Mutations in a minibinder against a bacterial polymerase nucleotidyl transferase domain-containing protein

Target sequence: MTGQIDMTPQERAIVLRILNEIVPDREVRAFGSRVTGKAKPFSDLDLAIMGDAPLSLGTRARLEEAFSESQLPWKVDVIDWLKIDTDFQNIIRKNWIILEL

Starting binder: SLERDRIRRENRRQFDRVLALVGGEAAQSIGANYKHLMILAEIEFPSEEEDKLQFAAEEEIHKKFMAIAERRVAILRAAQ

Folding the sequences together gives this model.
């Protein structure tokens, strides 16, 4: 069993660069199909942004813009861990990988 | 199947376009709930028949959330 996220090293480098630039102080966890092994070529990369306070709308907008303008071949969905309900949190924590920044 | 996957991609593009019109906190909430339900509908390593069942559930979620997002856009436009 691998705990690896389904993306190339080049794709990983792009993702980490954007996260380190915009949210260097946040732990980020990948979930969804690229973690569970069910990803297709067009599948999203699903990221949960952790922390003790919600993301500002400005920070969220910067993340969305940066990922949208990147050379990644798929969309990156970013969710704010604190803005989702407990049931969704429980689903995510069953199969997540901490993205080492 | 290739056909179901093509429809999945089209549905996601359609939803994303409408969500962009919603914007702000509401778009984040609607998008998170959509993702939540889509994950609940996933079957691990589905057979052809299981993929059909998953697809049917996905289409129902998509239809409901398109209606939610479009209603939100209509409310925002009426407030102008």
């Amino acid at each position: 069993m691998t705990g690896q996220i389904d993306m190339t090293p080049q794709e990983r480098a792009i993702v980490l660069r954007i996260l380190n630039e915009i949210v260097p102080d946040r732990e980020v966890r990948a979930f969804g199909s690229r973690v569970t092994g069910k990803a297709k070529p067009f599948s999203d990369l699903d990221l949960a942004i952790m922390g003790d306070a919600p993301l500002s709308l400005g920070t969220r907008a910067r993340l969305e813009e940066a990922f949208s303008e990147s050379q990644l071949p798929w969309k990156v969905d970013v969710i704010d861990w604190l803005k989702i309900d407990t049931d969704f949190q429980n689903i995510i924590r069953k199969n997540w990988i901490i993205l080492e920044l | 199947s290739l056909e179901r996957d093509r429809i999945r991609r089209e549905n996601r593009r359609q939803f994303d376009r409408v969500l962009a019109l919603v914007g702000g906190e509401a778009a984040q909430s609607i998008g998170a709930n959509y993702k939540h339900l889509m994950i609940l509908a996933e079957i691990e390593f589905p057979s052809e028949e299981e993929d059909k069942l998953q697809f049917a559930a996905e289409e129902e979620i998509h239809k409901k959330f398109m209606a939610i997002a479009e209603r939100r856009v209509a409310i925002l436009r009426a407030a102008q």

All structures and outcomes here are computed predictions, untested by experiment.

Trial 1. The starting binder receives E44K, Q54R and I61V. E44, on helix 2, rests against target K38; the other two, on helix 3, make no lasting contact. The mutations push predicted binding downward. No reliable pose emerges; repulsion between K44 and target K38 is possible but unproven.

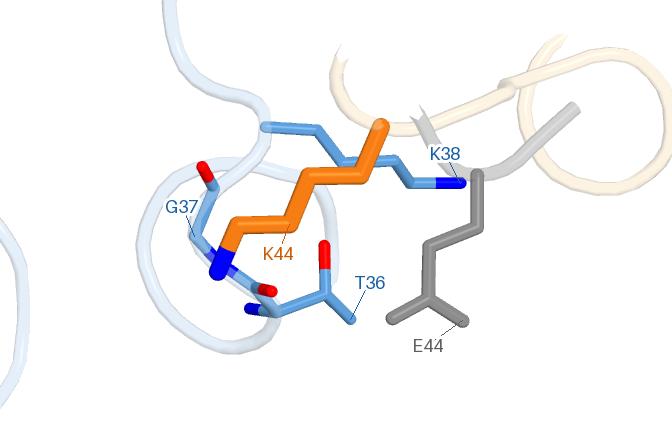
E44K overlaid on the earlier pose near target T36, G37 and K38, with the old side chain gray, the new orange and target residues blue. Throughout, dashed lines are the polar contacts of just the one model drawn; some don't hold up in repeat predictions, and the text doesn't count them.

Trial 2. R12W replaces a helix 1 arginine that forms salt bridges with target D44 and D77, and F45Q alters a loop residue grazing target G37 and K38. The variant is predicted to perform worse than the starting design. Its placement is uncertain, plausibly because tryptophan cannot pair with the aspartates.

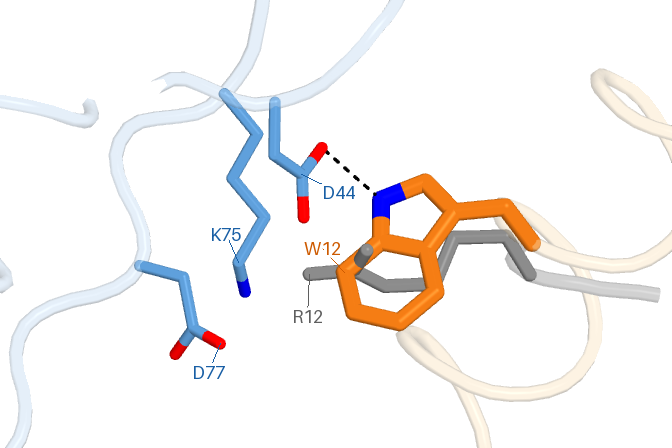
R12W beside target D44, K75 and D77.

Trial 3. Of the sites of Q14E, I39L and R72E, only I39, on helix 2, engages the target, at F31 and F88. Predicted affinity turns out lower. The binder finds no convincing pose. Leucine's different branching may suit these rings less well, though the added negative charges could also matter.

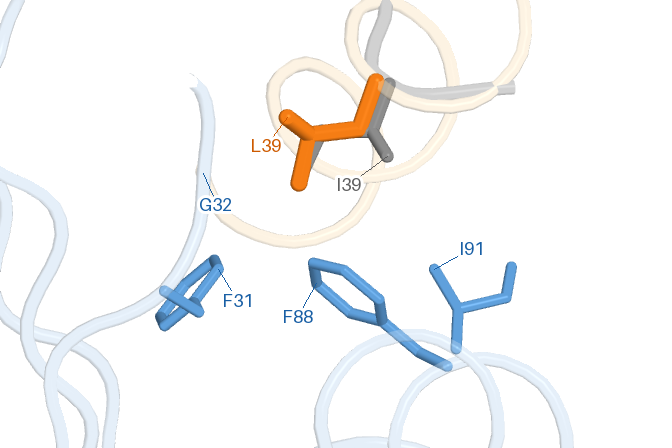
I39L overlaid on the earlier pose near target F31, G32, F88 and I91.

Trial 4. E25D, E44P and F65H come together. E25, on helix 2, touches target L57 and pairs with K83; E44 meets target K38, and F65 has no steady partner. By the model's reckoning, the variant binds more weakly than the starting design. Its contacts are unresolved; proline disturbing helix 2 is one possible cause.

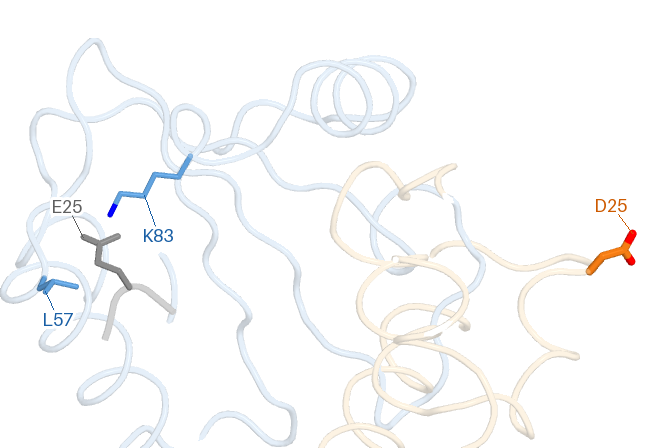
E25D overlaid on the earlier pose near target L57 and K83.

Trial 5. Q28H changes a helix 2 residue lying against target R60, and P46S a loop residue without lasting contact. The binder is now predicted to bind far more readily, and both mutations are carried forward. H28 nestles against target R60, D80 and K83 and hydrogen-bonds to the D80 backbone, while the binder's G24 backbone gains a hydrogen bond to target R60. S46 remains unengaged, so the histidine's fit is the likelier explanation, although neither mutation is tested alone.

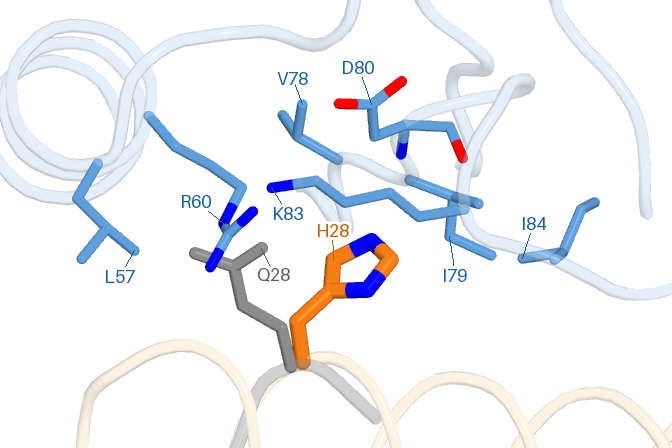
Q28H among target R60, D80 and K83.

Trial 6. R9L, A32K and L40A alter residues that respectively lean on target F42, skim I84 and F88, and meet I91. Together they push predicted binding sharply downward. No dependable pose remains. Lysine may crowd a nonpolar patch, and the shorter side chains at 9 and 40 may sacrifice packing.

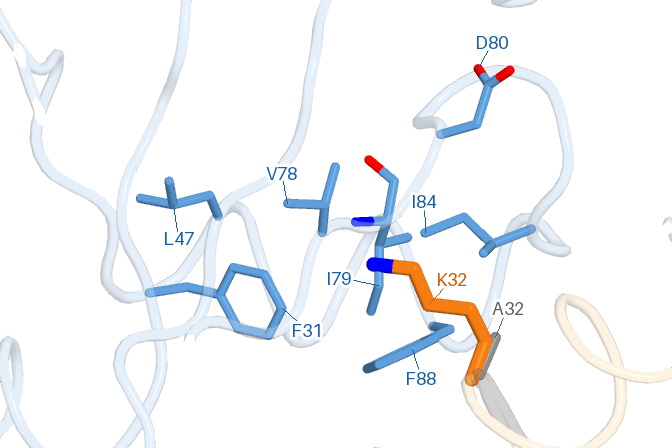
A32K overlaid on the earlier pose near target I79, I84 and F88.

Trial 7. E25I, H28Y and L40Y all fall on helix 2. E25 touches target L57 and pairs with R60 and K83, H28 bonds to the target's D80 backbone, and L40 meets target I91. The modelled variant performs far worse than the best design so far. It cannot be placed reliably; isoleucine forfeits the charge, and either tyrosine may be too bulky.

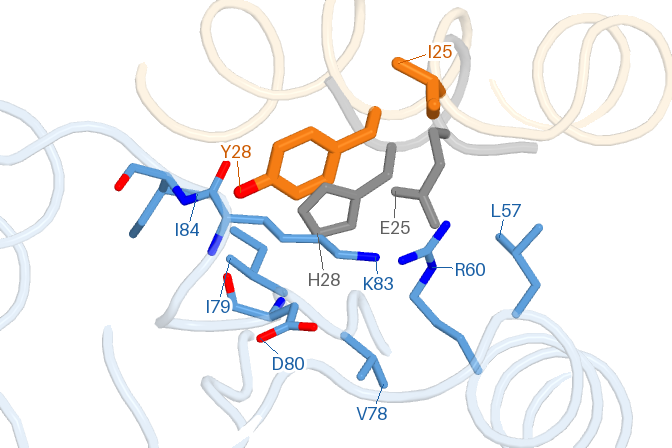
H28Y and E25I overlaid on the earlier pose near target L57, R60, D80 and K83.

Trial 8. E25D shortens the acid contacting target L57, R60 and K83, while S29A and L37E change unengaged helix 2 positions. Predicted affinity turns out higher, and all three are kept. D25 leaves L57 but retains both salt bridges, and binder E42 now packs against target K38. The shorter acid may pair more economically, or alanine may steady the helix; their effects cannot be separated. E25D also appears in trial 4, so its companions or background evidently matter.

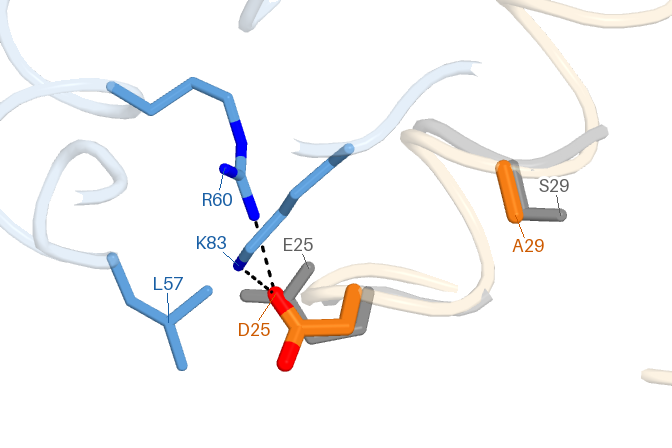
E25D and S29A near target L57, R60 and K83.

Trial 9. E44K returns with D51E. E44 now lacks a steady partner, and D51, on helix 3, only brushes target K40. By the model's reckoning, the variant binds about as well as the best design so far, which is retained. Neither new residue engages the target, which probably explains the tolerance.

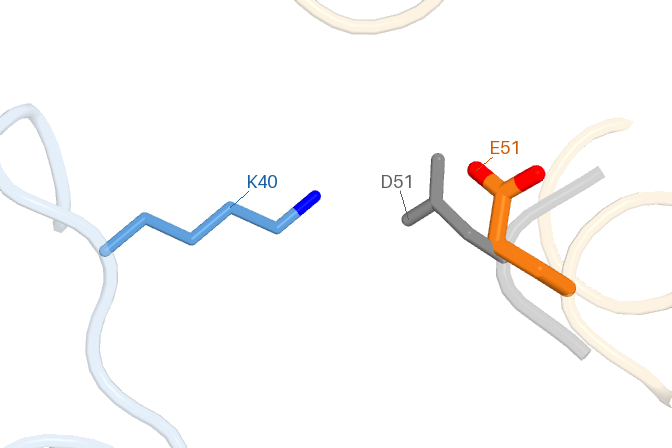
D51E near target K40.

Trial 10. Q54R and I61V revisit helix 3 positions without lasting contacts. The binder is expected to bind much as before, and neither is kept. Both sites stay unengaged, though binder E42 loses its packing against target K38. All the mutations of trial 1 are thus tolerated when divided between two variants of this later design, leaving that earlier loss unexplained.

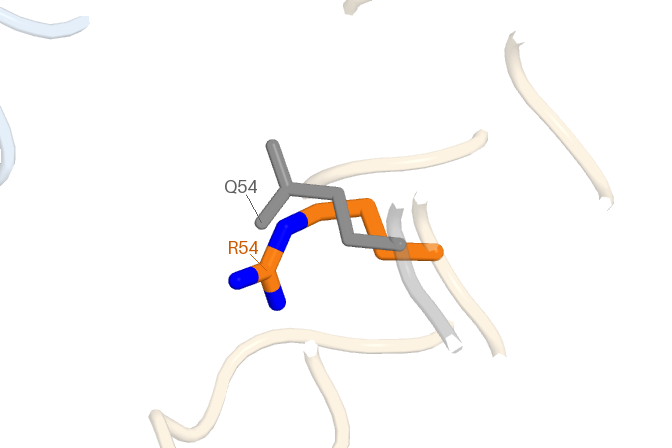
Q54R, with no target residue close enough to draw.

Trial 11. R12N and D25L replace the salt-bridge partners of target D44 and D77 and of target R60 and K83, respectively. The pair drives predicted binding steeply downward. No trustworthy pose results, suggesting that at least one of these charged anchors is important.

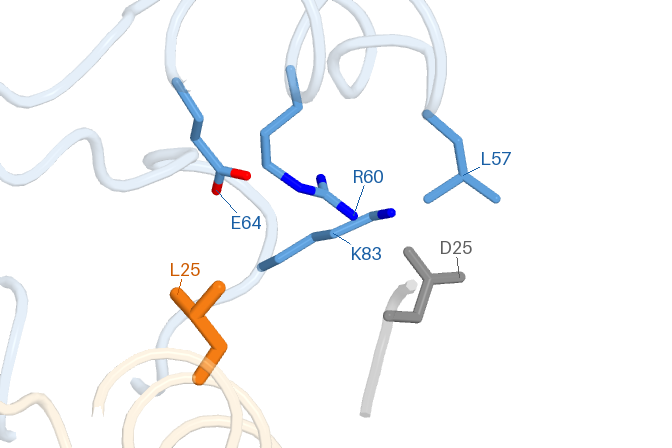
D25L overlaid on the earlier pose near target L57, R60, E64 and K83.

Trial 12. I7T, on helix 1, and F45Y, in the loop, change residues with no persistent target contact. The variant is predicted to perform on par with the best design so far and is not adopted. Neither replacement gains a contact, consistent with peripheral roles.

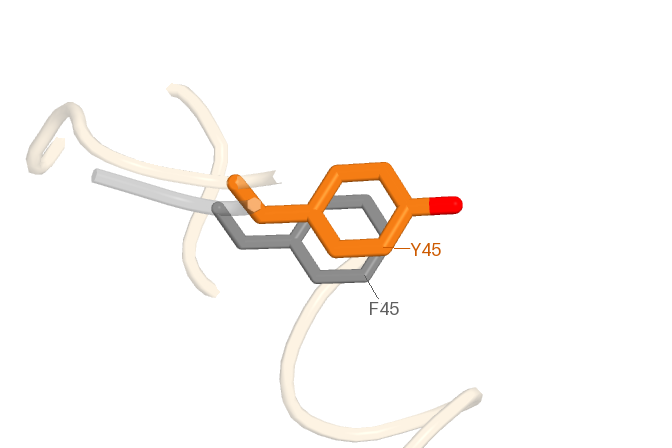
F45Y, with no target residue close enough to draw.

Trial 13. D25P removes the acid paired with target R60 and K83, and L40H replaces the leucine against target I91. Computed affinity turns out much lower. H40 still meets I91, but P25 only touches target L57, and binder H28 loses its packing and hydrogen bond with target D80. Losing the salt bridges may loosen the neighboring histidine's hold.

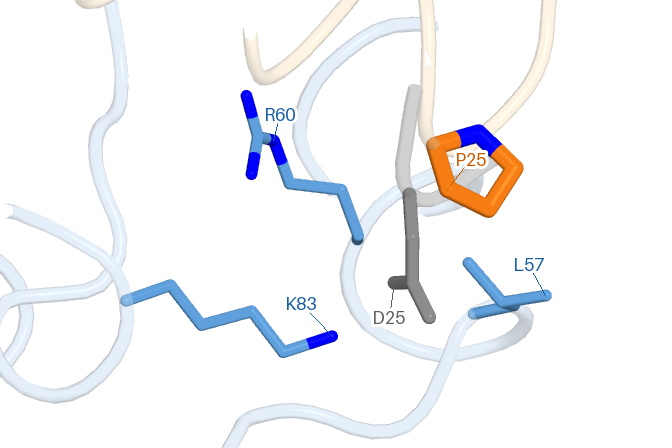
D25P beside target L57, R60 and K83.

Trial 14. R12K, D16P and H36S are combined. R12 pairs with target D44 and D77, D16 pairs with target K75, and H36, on helix 2, lies against target D87, F88 and I91. By the model's reckoning, this is a far weaker binder than the best design so far. Its pose is undetermined. Lysine keeps the charge but lacks arginine's broad hydrogen-bonding head, proline may distort helix 1, and serine offers little packing; any could contribute.

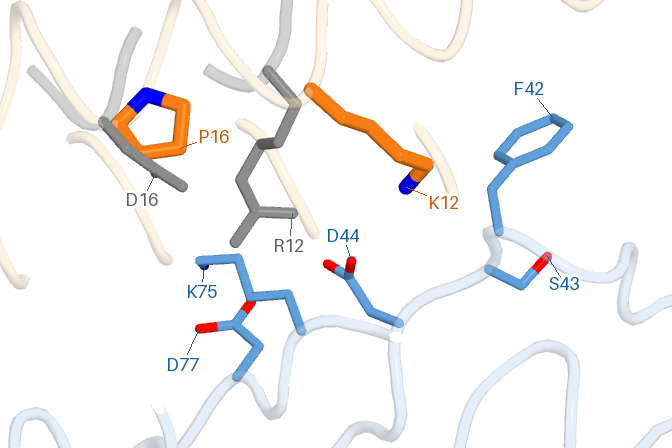
R12K and D16P near target D44, K75 and D77.

Trial 15. K35Q accompanies L40V and D51Y. K35, on helix 2, forms salt bridges with target D44, D46 and D77 and rests on F88; L40 meets target I91, and D51 grazes target K40. The binder is now predicted to bind far less readily. No credible pose emerges. Removing the positive charge from the aspartate cluster is the likeliest cause, though it is not isolated.

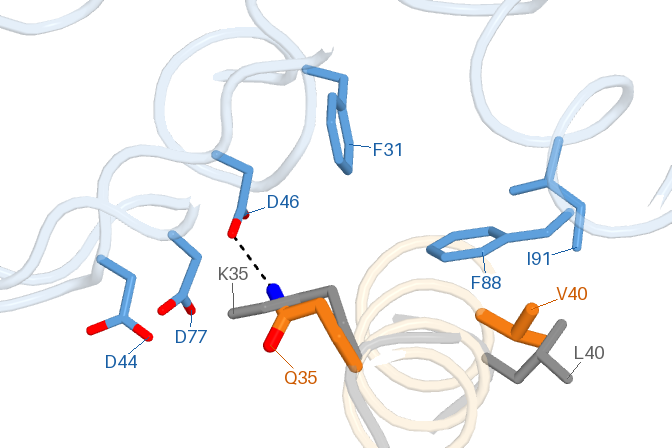
K35Q and L40V near target D44, D46, D77, F88 and I91.

Trial 16. D25V, A32V and E42N alter residues that respectively pair with target R60 and K83, skim I79, I84 and F88, and lean on K38. They push predicted binding far downward. V25 touches target L57, V32 packs against target F88, and N42 scarcely reaches K38. Binder H28 loses target D80, and binder K35 loses F88. New hydrogen bonds, from H28 to target R60 and from the binder's I43 backbone to target K38, apparently cannot offset these losses and the missing salt bridges.

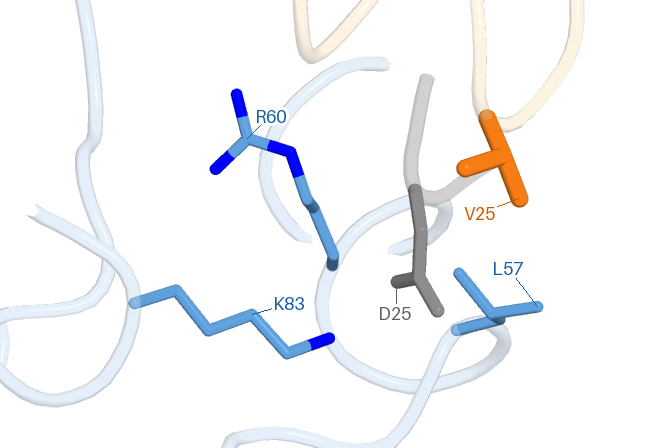
D25V beside target L57, R60 and K83.

Trial 17. R12Q replaces the partner of target D44 and D77, and I39E the residue against target F31 and F88. The modelled variant performs far worse than the best design so far. Its placement is unreliable, plausibly because it removes a charge facing acids and adds one facing aromatic rings.

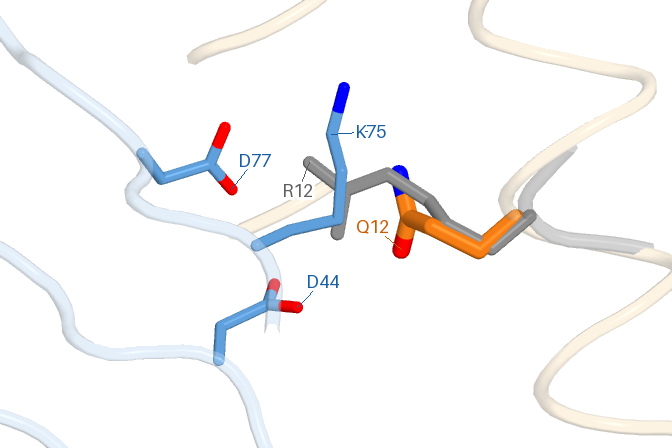
R12Q overlaid on the earlier pose near target D44, K75 and D77.

The best design overall comes from trial 8 and carries E25D, Q28H, S29A, L37E and P46S. Its interface is modelled with confidence, and it is predicted to bind far better than the starting design.

Final binder: SLERDRIRRENRRQFDRVLALVGGDAAHAIGANYKHEMILAEIEFSSEEEDKLQFAAEEEIHKKFMAIAERRVAILRAAQ

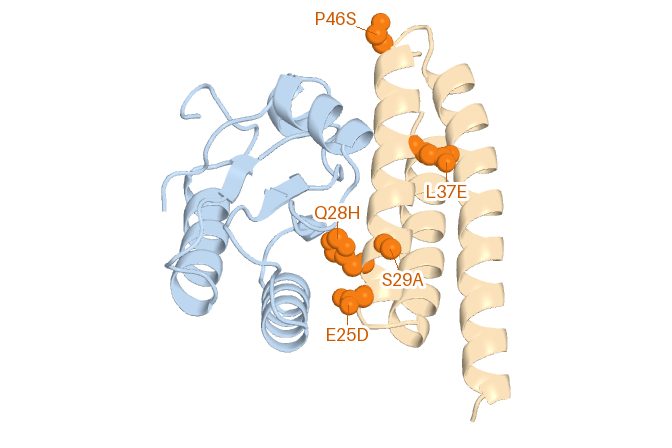
The final complex, with the target pale blue, the binder pale orange and side chains that differ from the start as orange spheres.

The predictions favor a binder whose first two helices match the target's charges: R12 and K35 at the target's D44, D46 and D77 cluster, D16 facing target K75, and an acid at 25 facing target R60 and K83. Histidine is favored at 28, where it reaches the target's D80 backbone. Binder H36, I39 and L40 cover the target's nonpolar F31, F88 and I91, with a small alanine at 32 alongside, while binder R9 and E42 rest on target F42 and K38.

Because mutations come in groups, these individual preferences are inferences. The predictions argue against neutralizing binder positions 12, 25 or 35, enlarging 28 or 32, placing charge against the nonpolar patch, trimming the side chains that cover it, or putting proline in the contacting helices. The substitutions tried on the final design at 7, 44, 45, 54 and 61 are tolerated but bring no predicted gain.